# A minibinder against a LysM domain protein

The starting design is a 76-residue minibinder that rests two helices and the loop between them against its target, a LysM peptidoglycan-binding domain-containing protein from an Anaerolineae bacterium. Every structure and binding outcome here comes from computation rather than experiment.

Target sequence: MQAKAEAAAQARDALGRGSQPVGTRGVLGGSERTHVVVAGDSLYKIAAHFYGNGNRWPEIFEANKDIIKNPRIIRPGQKLRIP

Starting binder: SMRAELRRIVSETLNILMPIDDKDLSPAQRKEVVALVKRGFAIKPSGQLGKAKALKKEADAFRARVEREAAERANQ

Predicted starting complex, target first:
């Protein structure tokens, strides 16, 4: 799926994960953070909360493709990786 | 390039659809937005620019309809 794959790849490259200076310690200090879905959540809202930018939802989708097939379909109780 | 243009249009389409809150959607519209997003992911990387443009038009129209109907409910 081109659009999803390309959007996720671009978002991952934009993170520049390994090149951040000391000021990026808050990127979980070497461990991944998680979020348990509650009623009313969407990947867009979750991205807005954690990144300040809902358009970064593809990064969450790509990290959780083992449990999310359509980015509009998430269920309360799912434990999502927030990269 | 045509590949980059296709990517941009599909990304724009998804950025129209993903912010729409399920609370503003009827049950039929919730199914509709899921199908629109699935169609965006099914668009192949080449030869489908027309499909991408048509899907974006559908997403724009969907958002406008959702906004109108949500505003009508708020006025009741």
């Amino acid at each position: 799926m081109q659009a999803k794959a390309e959007a996720a790849a671009q978002a991952r490259d934009a993170l520049g994960r390994g090149s951040q200076p000391v000021g990026t310690r808050g990127v979980l200090g070497g461990s991944e953070r998680t979020h348990v879905v509650v009623a009313g959540d969407s990947l867009y809202k979750i991205a807005a909360h954690f990144y300040g930018n809902g358009n970064r939802w593809p990064e969450i989708f790509e990290a959780n493709k083992d449990i999310i097939k359509n980015p509009r379909i998430i269920r309360p109780g799912q434990k999502l990786r927030i990269p | 390039s045509m590949r980059a243009e296709l990517r941009r249009i599909v990304s724009e389409t998804l950025n129209i659809l993903m912010p729409i809150d399920d609370k503003d959607l009827s049950p039929a519209q919730r199914k509709e937005v899921v199908a629109l997003v699935k169609r965006g992911f099914a668009i192949k990387p080449s030869g489908q620019l027309g499909k991408a443009k048509a899907l974006k038009k559908e997403a724009d129209a969907f958002r406008a309809r959702v906004e109108r109907e949500a505003a009508e409910r708020a006025n009741q």

On the binder's first helix, L14 and M18 lie against target W57, and P19 meets target Y44. The binder's loop pairs D21 with target K45 and D22 with target R72, which also hydrogen-bonds to the binder's backbone. On the second helix, V33, V34 and V37 cover the target loop from N70 to I73, while F41 sits against target W57, F61 and P71.

Each mutant is made from, and compared with, the baseline, meaning the best design so far.

## Along the two helices

Is the binder worse after V to L at position 34? No, it is predicted to bind about the same. Valine touches target I73, and its backbone hydrogen-bonds to target N70. In a shifted pose, the longer leucine keeps I73 and reaches target R72 but loses that bond, apparently an even trade. Valine stays.

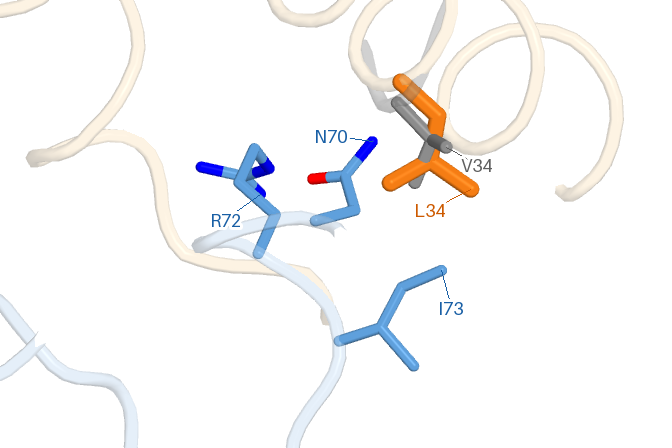
V to L at position 34 beside target N70, R72 and I73, with the old side chain gray, the new one orange and target residues blue. Only one of the repeated predictions is pictured each time, with dashes for its possible hydrogen bonds; the text goes by what most predictions agree on, which may be fewer bonds.

Where does the mutant with L to N at position 6 stand? It is about level with the baseline in predicted binding and is not kept. The pose moves, but neither residue holds a contact with the target from this spot on the first helix, which may be why a polar replacement matters little.

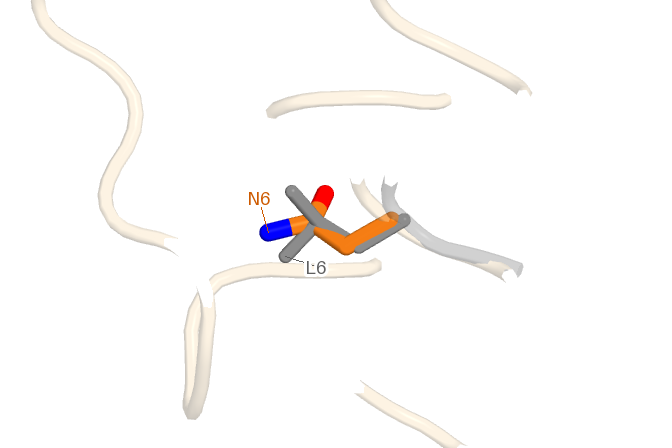
L to N at position 6, with the old binder laid onto the new pose and no target residue near enough to draw.

How does L to T at position 14 look for binding? Unremarkable, with little predicted change. The pose adjusts, and threonine lies against target W57 as leucine does. Its methyl group may supply enough nonpolar surface for that ring. The baseline keeps leucine.

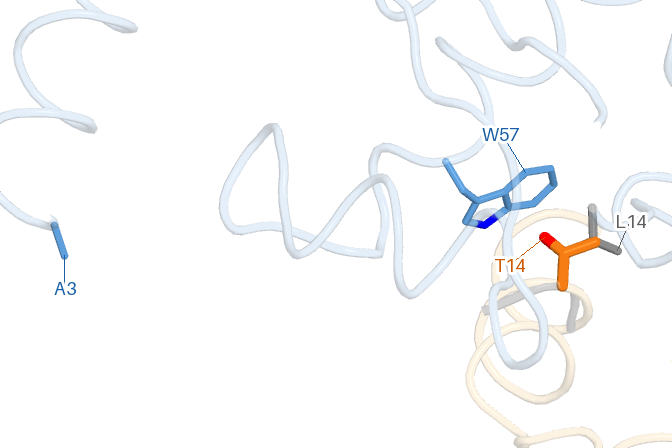
L to T at position 14, with target A3 and W57.

Does P to A at position 19 make a worse binder? No, it is predicted to bind better, and this mutant becomes the baseline. Both residues touch target Y44, but the pose shifts: binder N15 now meets target N55 and hydrogen-bonds to target W57, and binder M18 reaches Y44. Proline constrains the backbone and lacks an amide hydrogen, so alanine may let the first helix settle more closely against the target.

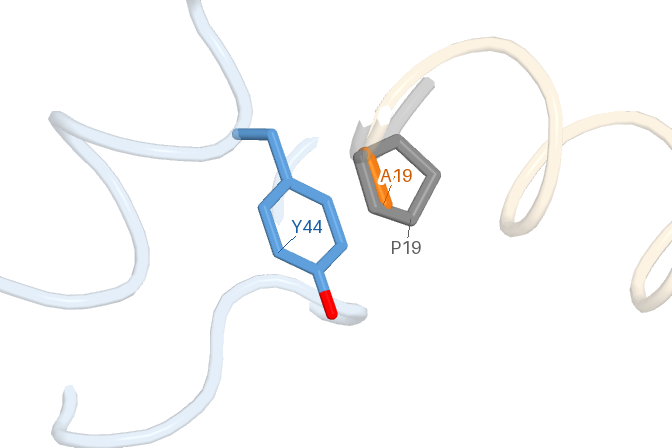
P to A at position 19, with target Y44.

Where does V to I at position 33 leave the binder? Roughly even with the baseline in modelled binding. Both branched side chains lean on target R72, and the extra carbon brings no new partner. Valine remains.

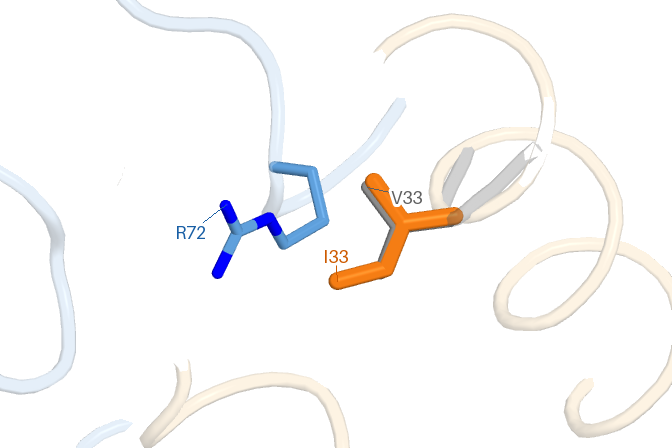
V to I at position 33 near target R72, with the old binder laid onto the new pose.

## Around the target's aromatic residues and K45

How does binding fare with F to Y at position 41? Poorly: the prediction is far worse, and the edit is dropped. Phenylalanine lies against target W57, F61 and P71, whereas the mutant has no reliable placement. A hydroxyl can be costly to bury, but no contacts are available to show whether that is the trouble on this baseline.

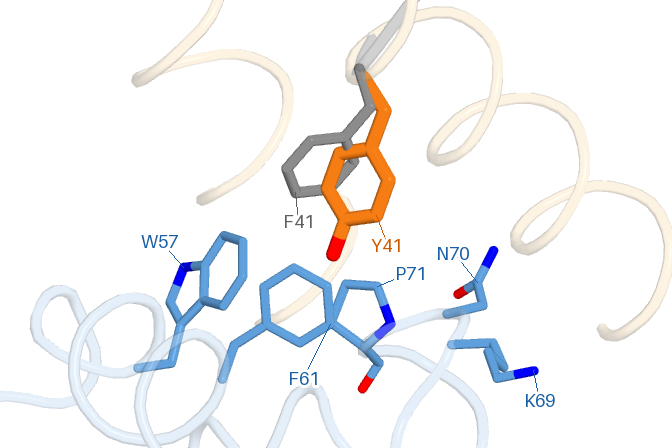
F to Y at position 41, laid onto the earlier pose, with target W57, F61, K69, N70 and P71.

Is the binder worse with M to Y at position 18? Yes, predicted binding is far worse, so methionine stays. Its flexible chain fits among target Y44, W57, P71 and R72, and its backbone hydrogen-bonds to R72. The mutant cannot be placed with confidence, suggesting that a broad, rigid ring does not suit this central site.

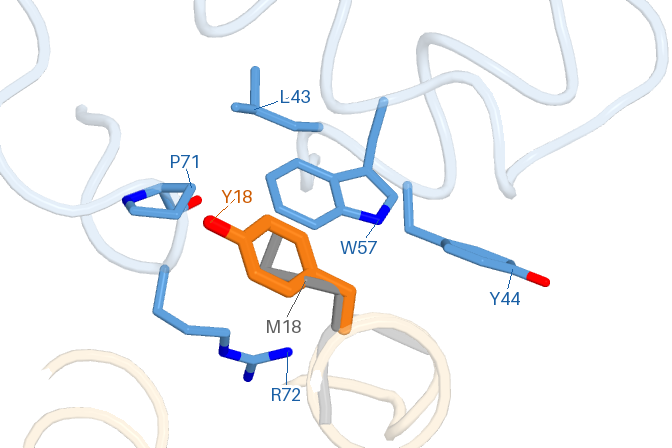
M to Y at position 18, laid onto the earlier pose, with target L43, Y44, W57, P71 and R72.

Where does the mutant with D to I at position 21 rank? Far behind the baseline in predicted binding, and it is set aside. Aspartate forms a salt bridge with target K45, while the mutant has no dependable pose. A greasy, branched residue may be a poor match for a loop facing positive charges, or may alter the loop's shape.

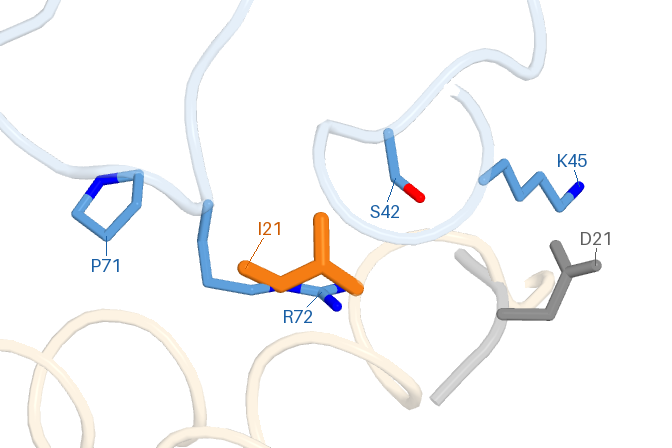
D to I at position 21, laid onto the earlier pose, with target S42, K45, P71 and R72.

What is the outlook for A to Y at position 19? Poor, as computed binding falls sharply. Alanine rests on target Y44, but with tyrosine the binder's placement is uncertain. The large ring plausibly prevents the close approach that a methyl group allows. Alanine is retained.

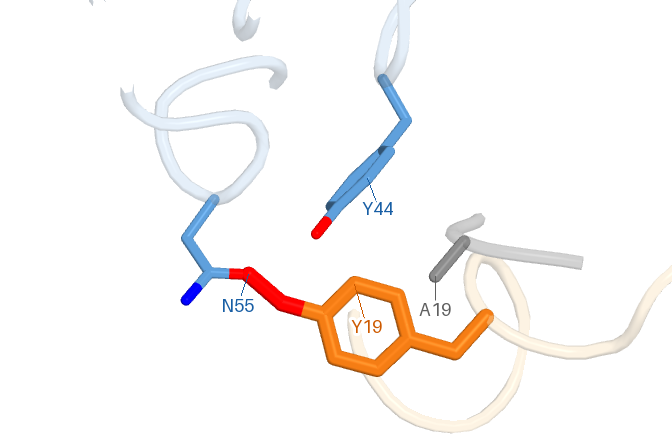
A to Y at position 19, with target Y44 and N55.

## Facing the target loop from N70 to I73

Does binding suffer after K to D at position 38? No, it is predicted to improve, and the edit joins A19 in the baseline. Lysine only grazes target N70, whereas aspartate hydrogen-bonds to it. A short hydrogen-bond acceptor seems better suited to this asparagine than a long, positive side chain. The gain comes even though binder M18 loses its backbone bond to target R72.

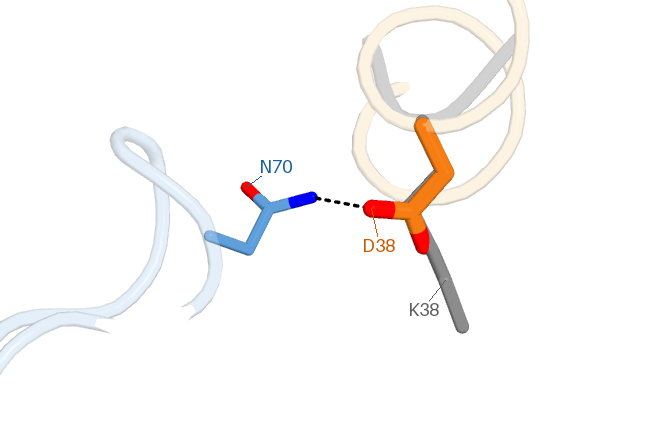
K to D at position 38, with target N70.

How does L to E at position 25 compare with the baseline? The two are about level in predicted binding, and leucine stays. Leucine hardly reaches target R72, while glutamate forms a salt bridge with it. However, the pose shifts, binder D22 loses its own bridge to R72, and binder V37 loses contact with that arginine. The new pairing seems merely to replace the old ones.

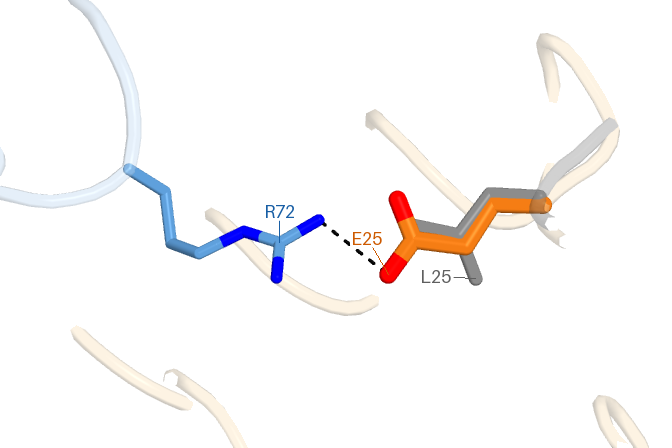
L to E at position 25 near target R72, with the old binder laid onto the new pose.

How does D to T at position 38 look? Neutral, with modelled binding about unchanged. Threonine preserves the hydrogen bond to target N70, and binder M18 regains its backbone bond to target R72. This suggests that the position does not need a negative charge. Aspartate stays in the baseline.

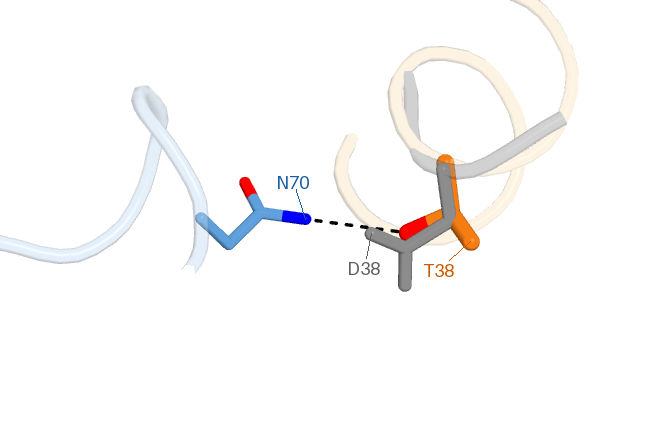
D to T at position 38, with target N70.

With D38 in place, does M to Y at position 18 make the binder worse? Yes, it is again predicted to bind far worse and is discarded. Methionine's contacts with target Y44, W57, P71 and R72 give way to an uncertain pose. The change on the second helix apparently does nothing to accommodate a ring here.

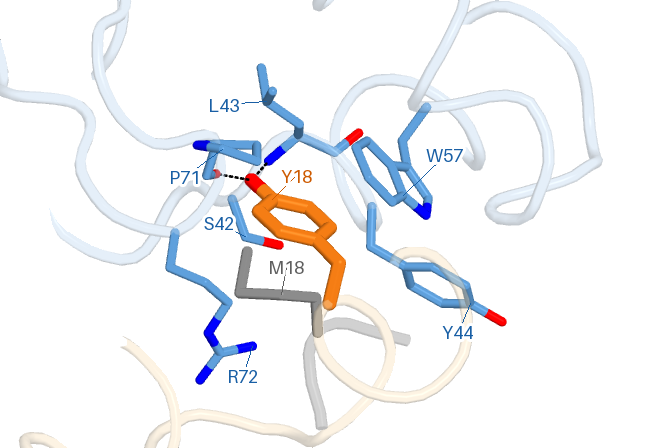
M to Y at position 18, with target S42, L43, Y44, W57, P71 and R72.

Where does V to I at position 34 place the design? Alongside the baseline in expected binding. Isoleucine keeps both the backbone hydrogen bond to target N70 and the contact with target I73. Taken with the leucine mutant, this suggests room for a larger aliphatic residue but no reward for one. Valine carries on.

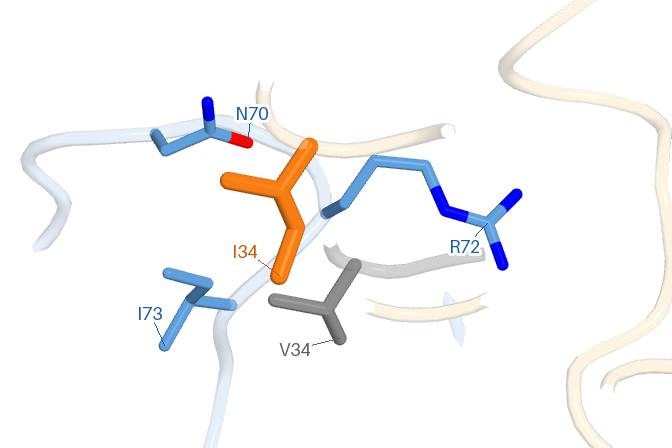
V to I at position 34, with target N70, R72 and I73.

What does D to S at position 38 do for binding? Little, according to the prediction, so aspartate remains. The pose shifts, serine still hydrogen-bonds to target N70, and the backbone bond from binder M18 to target R72 returns. As with threonine, a short polar side chain appears sufficient.

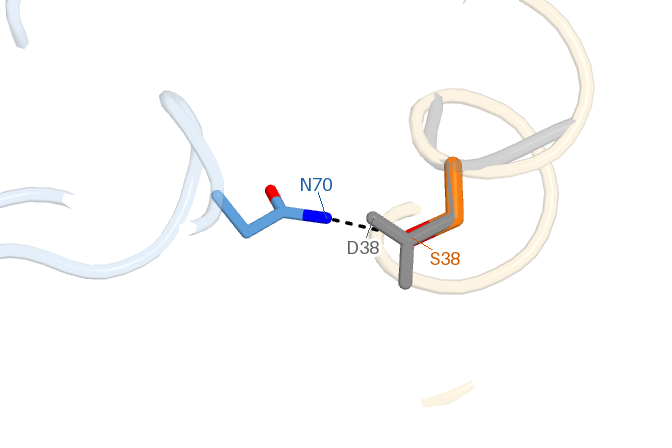
D to S at position 38 near target N70, with the old binder laid onto the new pose.

## The nonpolar center and the binder's acidic loop

On the baseline carrying D38, is the binder worse after F to Y at position 41? No, this time it is predicted to bind about the same. Tyrosine lies against target W57, F61 and P71 just as phenylalanine does. The earlier Y41 mutant differs only in having lysine at position 38, so tolerance of the hydroxyl seems to depend on that neighbor one helical turn away, though the contacts do not explain how. Phenylalanine is kept.

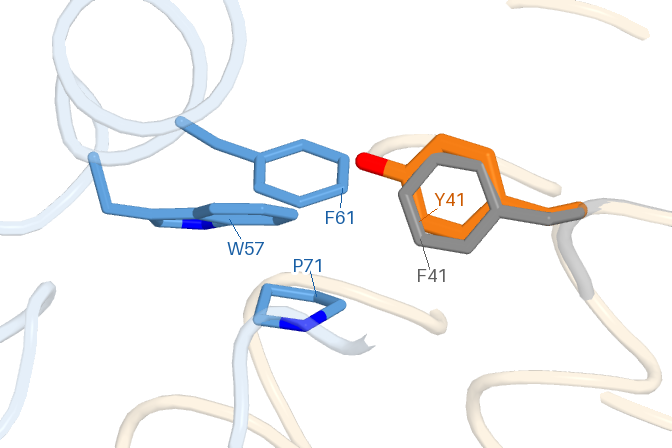
F to Y at position 41, with target W57, F61 and P71.

Where does the mutant with M to D at position 18 stand? Far behind in predicted binding, so methionine remains. No trustworthy pose replaces its fit among target Y44, W57, P71 and R72. Aspartate is probably too short to span that surface, and its charge would be costly to bury there.

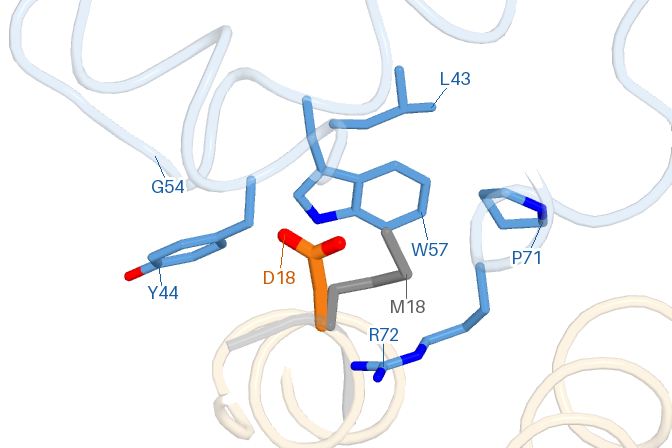
M to D at position 18, laid onto the earlier pose, with target L43, Y44, G54, W57, P71 and R72.

How does D to E at position 21 look for binding? Much like the baseline in the prediction, and it is not adopted. Glutamate loses the salt bridge to target K45 and only brushes target R72. That bridge therefore seems dispensable, and the isoleucine result more likely reflects a need for acidic or polar character in the loop.

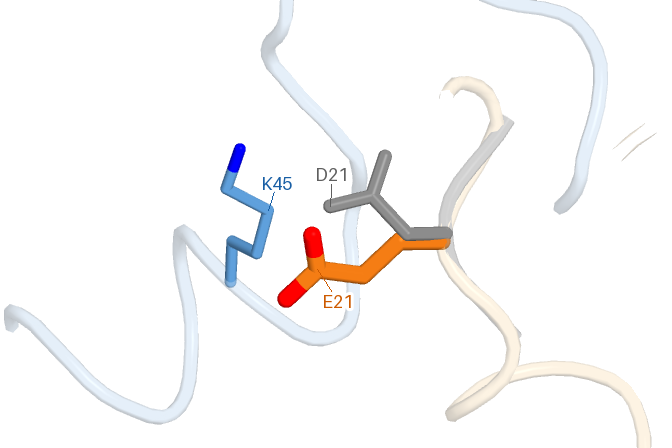
D to E at position 21, with target K45.

## The whole interface

The best design carries P to A at position 19 and K to D at position 38. It is predicted to bind far better than the start, and its interface is modelled with confidence.

Final binder: SMRAELRRIVSETLNILMAIDDKDLSPAQRKEVVALVDRGFAIKPSGQLGKAKALKKEADAFRARVEREAAERANQ

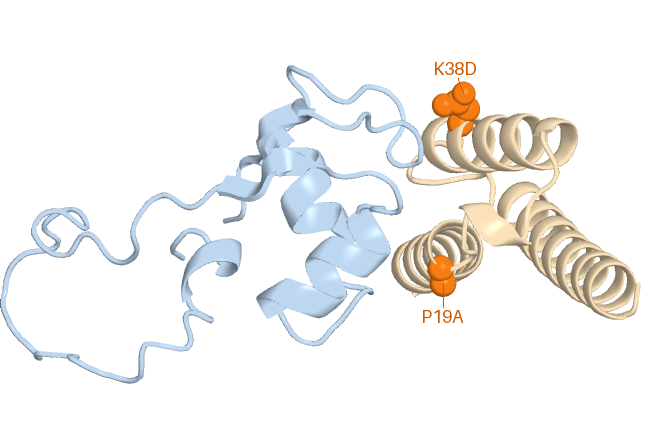
The final complex, with the target pale blue, the binder pale orange and side chains that differ from the start as orange spheres.

The predictions favor a nonpolar center over target W57 and P71, built from a flexible methionine at binder position 18 and an aromatic ring at 41. Phenylalanine is the safer ring, since tyrosine is tolerated with binder D38 but not K38. Beside this center, they favor a small, helix-friendly alanine at 19 against target Y44, and a short hydrogen-bonding residue at 38 for target N70, whether aspartate, threonine or serine.

Target R72 is held by the binder's backbone at 17 and 20, its acidic D22, and its valines at 33 and 37. Another acid at 25, or slightly larger aliphatic residues at 33 or 34, bring no predicted gain. The binder edits to avoid, by these predictions, are tyrosine or aspartate at 18, a bulky ring at 19, and a hydrophobic residue such as isoleucine in place of the acid at 21.